# Tuning a minibinder against a Bacillus surface layer protein

The target was a surface layer protein A domain-containing protein from Bacillus, possibly just one domain of it.

Target sequence: MFDTNALTINTEVNEEEDIIAKPQANKAVSYTDSVKFFGAPVTTYRVSVNYSVTKGKVKKINSSSAYVVRNWNPVVRTELNPGGKNAWVTGDNKAAVTGSFFYRIGPLKDFAVQLGNVHLKAVGDKNGKRTYKKTRLD

Starting minibinder, 66 residues: SLEELLEEMDRFNQENEDASIETIEYFLRRLDEIERNEVLSPEELRMIRSLKIMRRIALRLARAAQ

Structure prediction before any mutation:
Amino acid sequence: MFDTNALTINTEVNEEEDIIAKPQANKAVSYTDSVKFFGAPVTTYRVSVNYSVTKGKVKKINSSSAYVVRNWNPVVRTELNPGGKNAWVTGDNKAAVTGSFFYRIGPLKDFAVQLGNVHLKAVGDKNGKRTYKKTRLD
Amino acid sequence: SLEELLEEMDRFNQENEDASIETIEYFLRRLDEIERNEVLSPEELRMIRSLKIMRRIALRLARAAQ
Repeated sequence: MFDTNALTINTEVNEEEDIIAKPQANKAVSYTDSVKFFGAPVTTYRVSVNYSVTKGKVKKINSSSAYVVRNWNPVVRTELNPGGKNAWVTGDNKAAVTGSFFYRIGPLKDFAVQLGNVHLKAVGDKNGKRTYKKTRLD
Repeated sequence: SLEELLEEMDRFNQENEDASIETIEYFLRRLDEIERNEVLSPEELRMIRSLKIMRRIALRLARAAQ
């Protein structure tokens, strides 16, 4: 009489592990901020990113957005720069999104008193928590 | 109302690259009318006054460009 239980147990465990699909979840983070002129928050921007997480690892960017939410300022023309929206999986297991927006101070395209950019960045972790937000003017 | 005017301003800025002197003056008149004729919170009044300052600057710049 010999024991064959070790072979049976190993076969069953291996088969169950081979067919188990890894779970996937979609996460999203966003960031909205306004530029103030004379103390009034008159120009508002938003960035957002949707990303996939599998077993605690950020795997891919599903979608992203960057846009001017509203502009009440008559002396500012502002819009998303060409190629100004970027989103990527970071080296430290997070999802990042940036939006770069041109702005012009002045009511006419060909006679502007100042040109510049507004940059928004947001970063989300594997749990869908926003861990970084920043607005930069240049 | 101020909310309706703000939406009109936003729509104008989305649809137009430039603002003419006439358009700037139109929005100044609308802001003046609201300030005179409506009951406004301190925050709303501050917004209107800031927008009027910005539009007076825009008007000076537009006139200088002619």

The site combined exposed hydrophobic residues, including the target's Phe37, Phe38, Trp72, Pro74 and Pro107, with accessible backbone groups and the basic Arg77, Arg104 and Lys109. The binder met it with helix 1, the following loop and helix 3. All structures and binding outcomes here are predictions, with no measurements behind them.

## Step 1: I53W

The binder's Ile53, in helix 3, rested against target Phe38. Introducing I53W decreased the predicted affinity, so the starting design stayed. The new complex could not be modelled reliably, which left crowding by the bulky indole as only a guess.

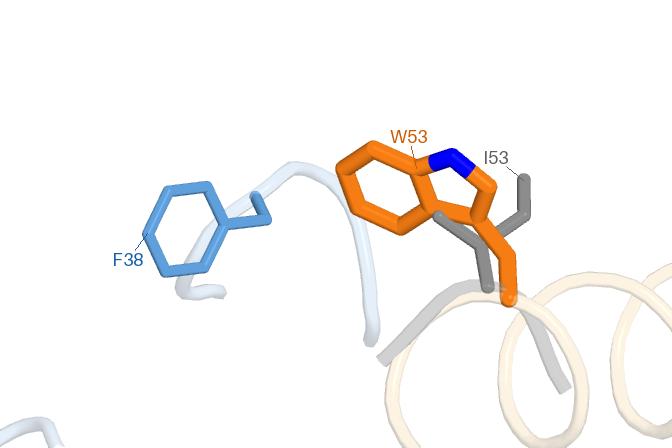
I53W beside target Phe38, with the old side chain gray, the new one orange and the target blue. The close-ups each come from a single predicted structure, whose polar contacts are dashed; the text counts only contacts that most of the models share.

## Step 2: A62V

Ala62, late in binder helix 3, only grazed target Pro107. With A62V installed, the design was predicted to be a superior binder and became the best design so far. Valine sat properly against Pro107, probably filling spare room with its extra methyl groups, although contacts also shifted elsewhere.

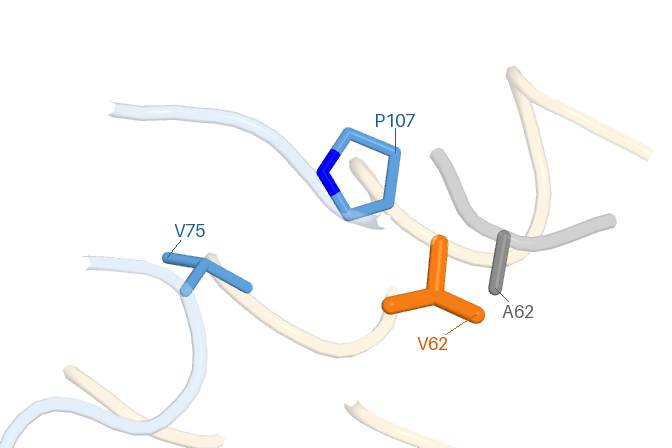
A62V with target Val75 and Pro107.

## Step 3: N13H

Asn13, in binder helix 1, hydrogen-bonded to the target backbone at Asn71 and Asn73. The N13H variant was predicted to bind more loosely than the best design so far and was dropped. Histidine bonded to target Asn71, Asn73 and Val76 and touched Pro74, so a busier interface was no guarantee of improvement.

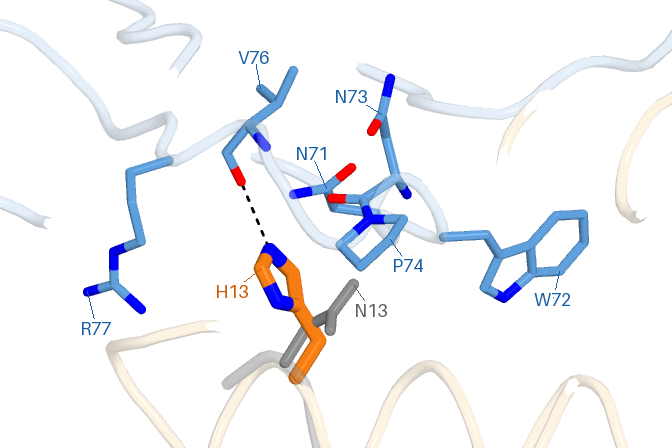
N13H with target Asn71, Asn73, Pro74 and Val76.

## Step 4: L6M

Leu6, in binder helix 1, lay against target Trp72 and bonded to it through its own backbone. After L6M, the complex was expected to form less readily, so leucine stayed. Methionine kept both interactions, but binder Ser50 and Ile53 lost contact with target Phe38. The more flexible side chain may also have cost more to hold in place.

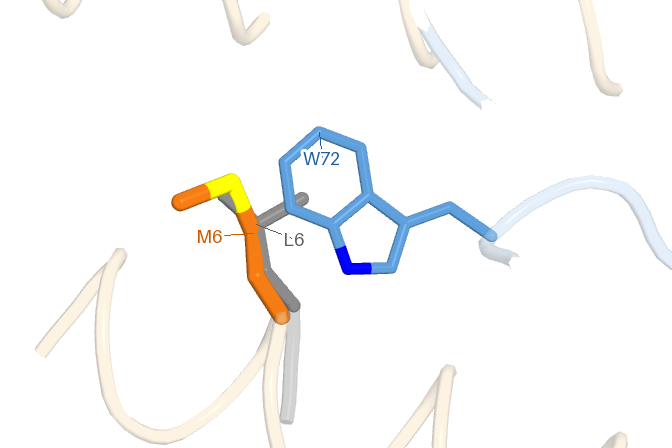
L6M beside target Trp72.

## Step 5: D10E

Asp10, in binder helix 1, touched target Arg70 and hydrogen-bonded to the backbone of target Asn71. Predicted binding after D10E was weaker, and the change was discarded. Glutamate still met Arg70 but lost the hydrogen bond, suggesting that reach mattered even with the charge preserved.

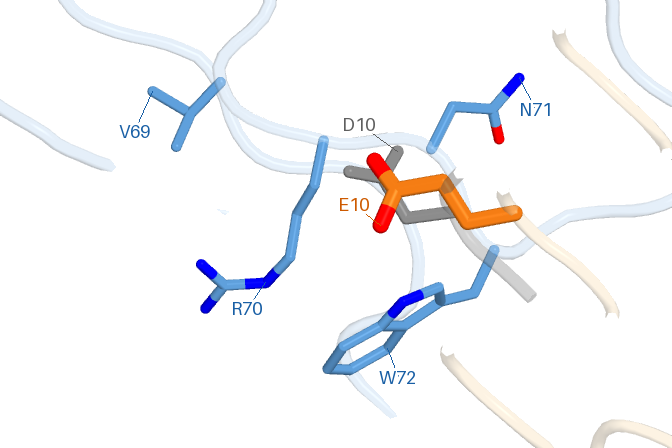
D10E with target Arg70 and Asn71.

## Step 6: A19Y

Ala19, in the binder's loop, sat against target Pro74. Introducing A19Y lowered the computed affinity, so alanine remained. Tyrosine kept that contact and added a backbone-to-backbone hydrogen bond with target Pro107. Accommodating the ring may have disturbed packing elsewhere, but the mixed gains and losses gave no clear answer.

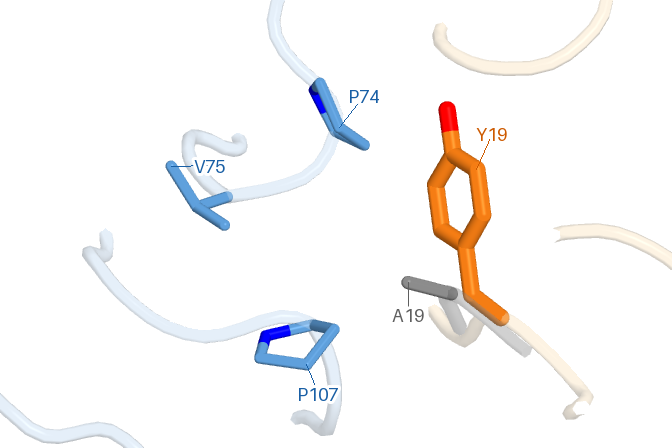
A19Y with target Pro74, Val75 and Pro107.

## Step 7: M54L

Met54, in binder helix 3, nestled among target Phe37, Val42, Trp72, Asn73 and Pro74. With M54L in place, the modelled binder was superior, and the change was carried forward alongside A62V. Leucine retained only Phe37, Val42 and Asn73. Its shorter, less flexible side chain perhaps fitted this largely nonpolar patch at a lower entropic cost.

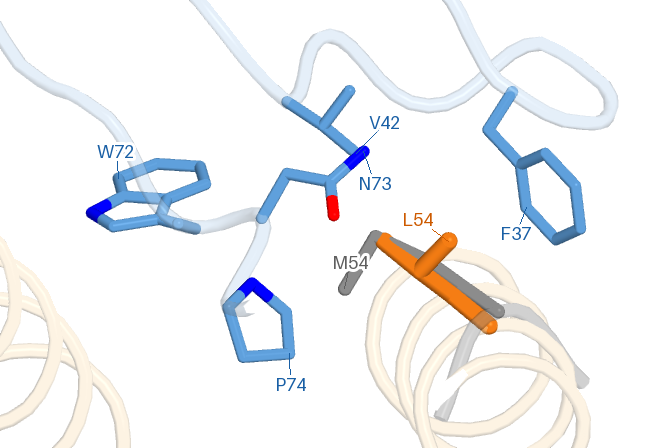
M54L among target Phe37, Val42, Trp72, Asn73 and Pro74.

## Step 8: D18G

Asp18, in the binder's loop, touched target Leu108 and hydrogen-bonded to the backbone of target Lys109. D18G came out looser in the prediction and was set aside. Glycine lost both interactions and merely brushed target Pro74. It probably also made the loop floppier.

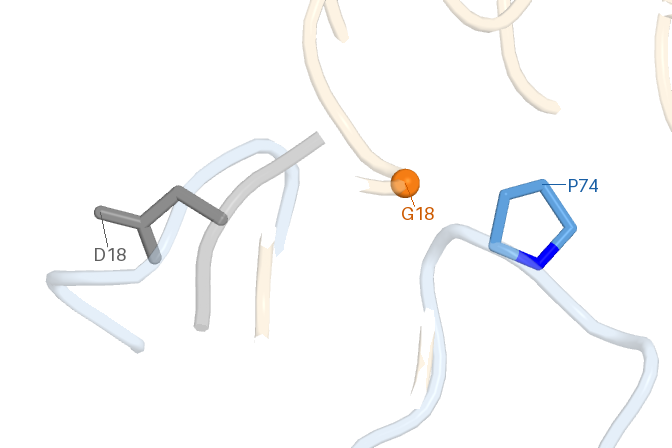
D18G near target Pro74, with the old binder overlaid on the new pose.

## Step 9: M47L

Met47, in binder helix 3, contacted target Pro41 and Trp72. With M47L, the complex was expected to form about as readily, and methionine was retained. Leucine kept Trp72 and traded Pro41 for target Ala40, apparently an even exchange of hydrophobic contact.

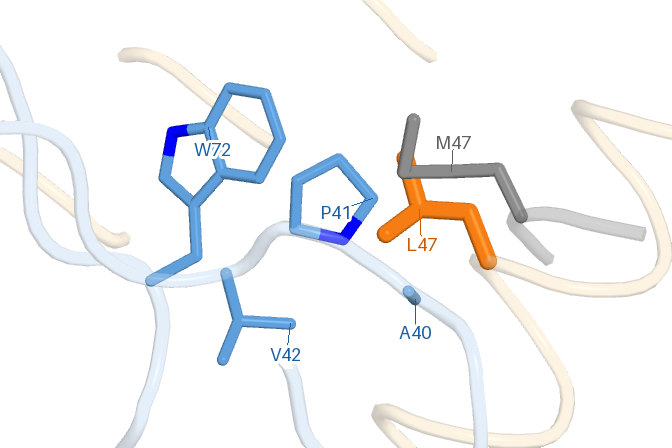
M47L with target Ala40, Pro41 and Trp72.

## Step 10: R55H

Arg55, in binder helix 3, leaned on target Pro74. Predicted binding after R55H was much stronger, making this the best design so far. Histidine also met Pro74, while binder Asn13, Gln14 and Ala19 gained contacts with target Arg77, Val68 and Pro107, respectively. A compact ring may have suited the proline, and shedding positive charge may have helped at a site bearing basic residues.

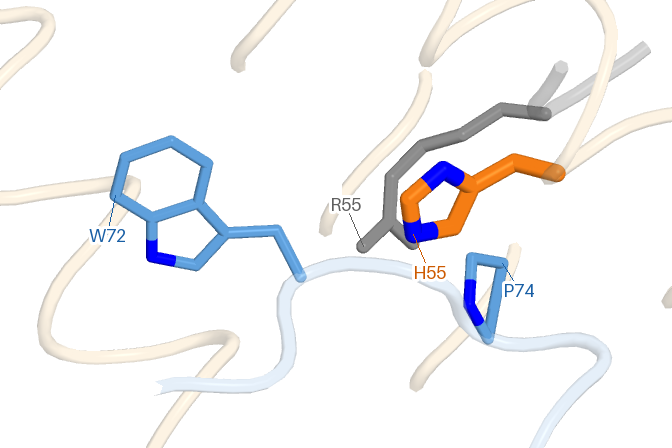
R55H with target Trp72 and Pro74.

## Step 11: H55Y

The binder's new His55 rested on target Pro74. Introducing H55Y reduced the predicted affinity, so histidine stayed. Tyrosine kept Pro74 and bonded to the backbone of target Trp72, but binder Asn13 and Asn16 lost their hold on target Arg77. The larger ring may have shifted the binder at their expense.

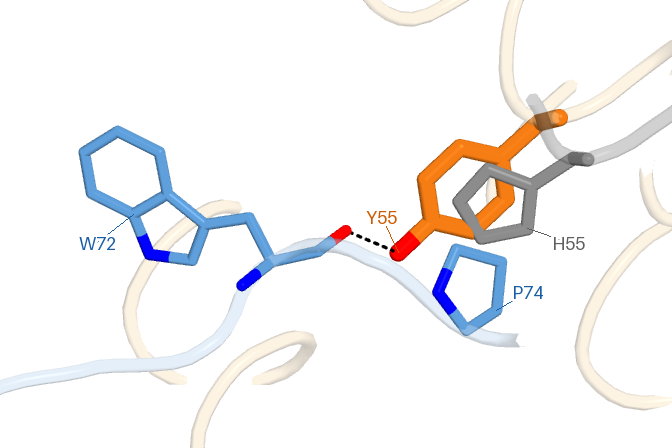
H55Y with target Trp72 and Pro74.

## Step 12: A58W

Ala58, in binder helix 3, was tucked against target Pro74 and Pro107. With A58W installed, the binder was predicted to be far inferior, and the change was dropped. Tryptophan touched both prolines and target Val75, yet binder Asn13 and Asn16 again lost their bonds to target Arg77. The indole plausibly acted as a wedge.

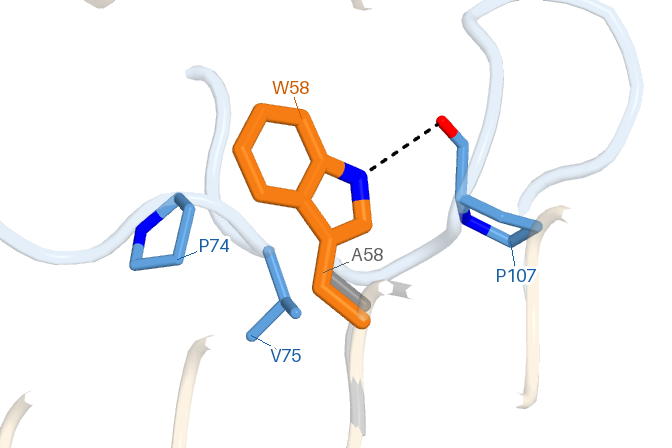
A58W with target Pro74, Val75 and Pro107.

## Step 13: N13S

By now, binder Asn13 bonded to the backbone of target Asn71, lay against target Arg77 and bonded to that arginine through its own backbone. N13S was computed to bind far more loosely and was rejected. Serine kept the Asn71 bond but lost Arg77, probably being too short to bridge them.

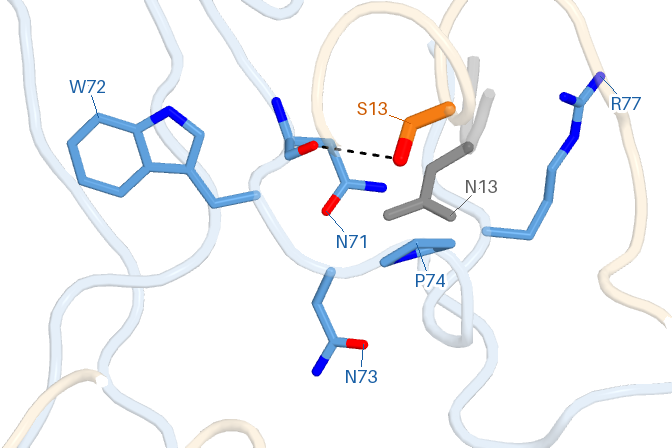
N13S with target Asn71 and Arg77.

## Step 14: N13Y

N13Y put an aromatic ring where binder Asn13 linked target Asn71 and Arg77. The complex was expected to form less readily, so asparagine stayed. Tyrosine spread along the target from Asn71 to Pro74 without the original hydrogen bonds, for which added surface contact seemed a poor substitute.

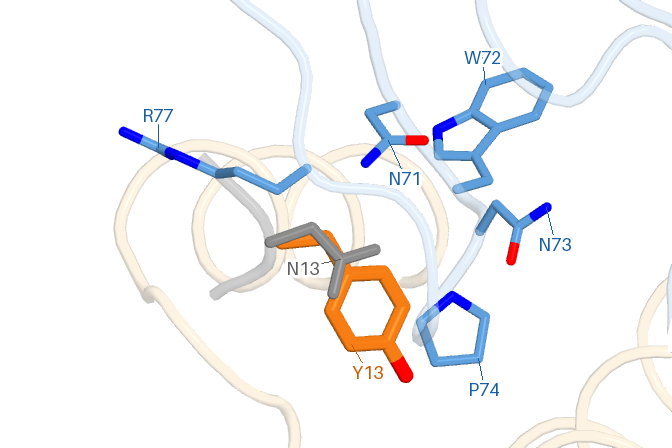
N13Y with target Asn71 through Pro74 and Arg77.

## Step 15: R46M

Arg46, in binder helix 3, lay over target Gly39. Modelled binding after R46M was weaker, and arginine was kept. Methionine only skimmed target Phe38, Gly39 and Ala40, perhaps lacking the reach to cover that surface.

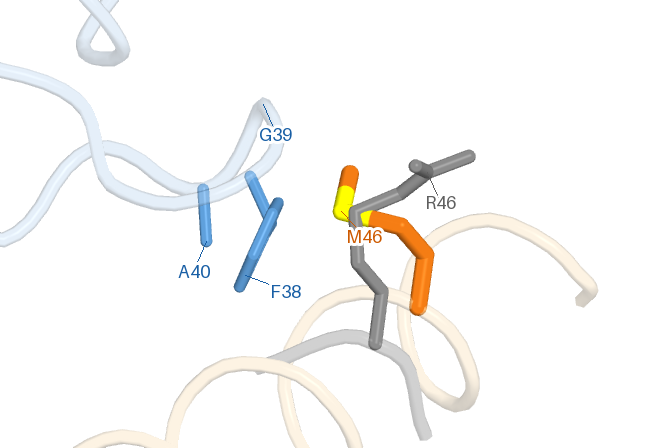
R46M with target Phe38, Gly39 and Ala40.

## Step 16: N16E

Asn16, in the binder's loop, used its backbone to hydrogen-bond with target Arg77. Introducing N16E decreased the expected affinity, and it was not kept. Glutamate hardly met Arg77 despite their opposite charges. Binder Glu17 gained a backbone bond to that arginine while Asn13 lost its own, suggesting an unhelpful loop rearrangement.

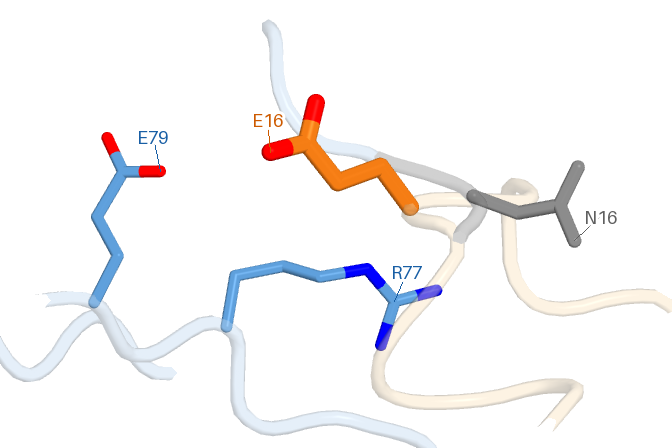
N16E with target Arg77 and Glu79.

## Step 17: E17D

Glu17, in the binder's loop, made a salt bridge with target Lys109 and bonded through its backbone to target Arg104. With E17D, the binder was predicted to be roughly equivalent, so glutamate remained. Aspartate preserved both interactions and added a salt bridge to Arg104. Either acid appeared to suit this basic patch.

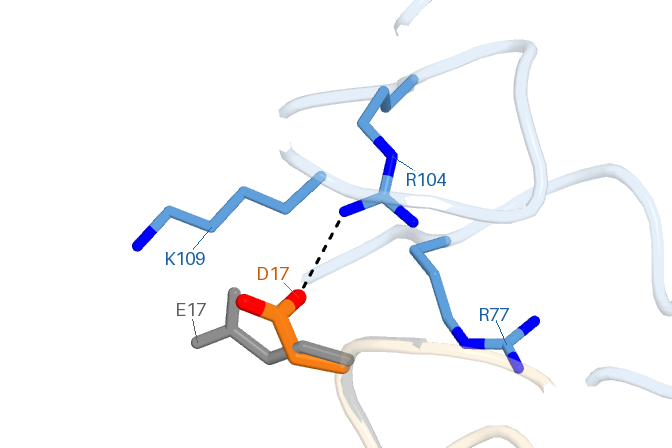
E17D with target Arg77, Arg104 and Lys109.

## Step 18: D18A

D18A trimmed binder Asp18, which touched target Leu108 and bonded to the backbone of target Lys109. The variant was predicted to be looser than the best design so far and was discarded. Alanine scarcely reached target Pro107 and Leu108, and binder Glu17 lost its salt bridge to Lys109. Together with D18G, this suggested that the carboxylate anchored the loop.

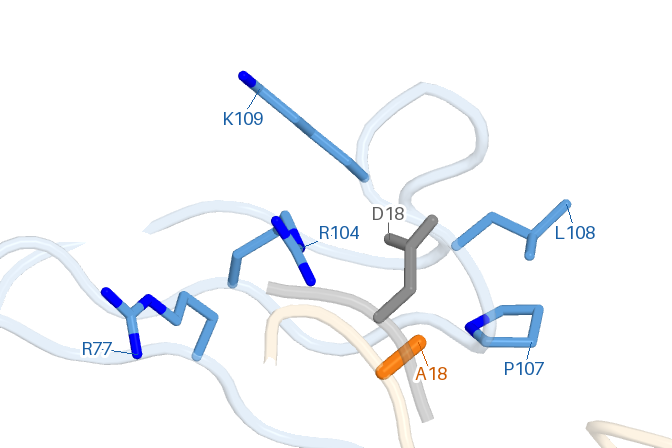
D18A with target Pro107, Leu108 and Lys109.

## Step 19: N13G

N13G removed the side chain of binder Asn13 from between target Asn71 and Arg77. The complex was predicted to form much less readily, so the change was dropped. Glycine made only glancing contact with either residue and may also have destabilized helix 1.

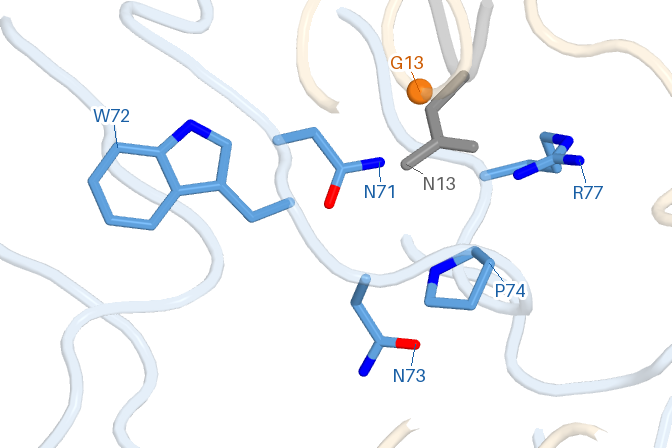
N13G with target Asn71 and Arg77.

## The final design and what the target wants

The best design overall carried M54L/R55H/A62V. It was predicted to bind far better than the start, with a confidently modelled interface.

Final sequence: SLEELLEEMDRFNQENEDASIETIEYFLRRLDEIERNEVLSPEELRMIRSLKILHRIALRLVRAAQ

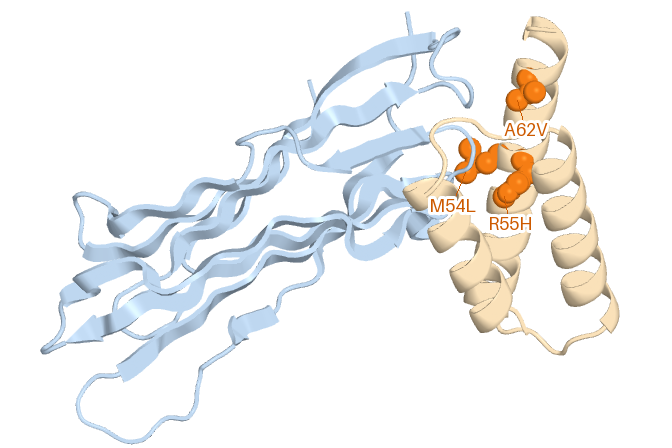
The final complex, with the target pale blue, the binder pale orange and the side chains changed by M54L/R55H/A62V as orange spheres.

In binder helix 1 and the loop, the predictions favored precisely sized polar residues: Asp10 and Asn13 at the backbone of target Asn71, Asn13 and Asn16 at target Arg77, and Asp18 at the backbone of target Lys109. Either acid served at position 17. Every replacement tried for Asn13 fared worse, especially the small ones. Nearby, Leu6 and Ala19 were preferred to the alternatives tried.

Along binder helix 3, the predictions favored compact side chains: Leu54 against target Phe37 and Val42, and His55, Ala58 and Val62 over target Pro74 and Pro107. Position 47 accepted methionine or leucine, while position 46 preferred arginine to methionine. The predictions argued against tryptophan or tyrosine wherever they were tried, and against changes that gained surface contact while giving up the hydrogen bonds to target Arg77.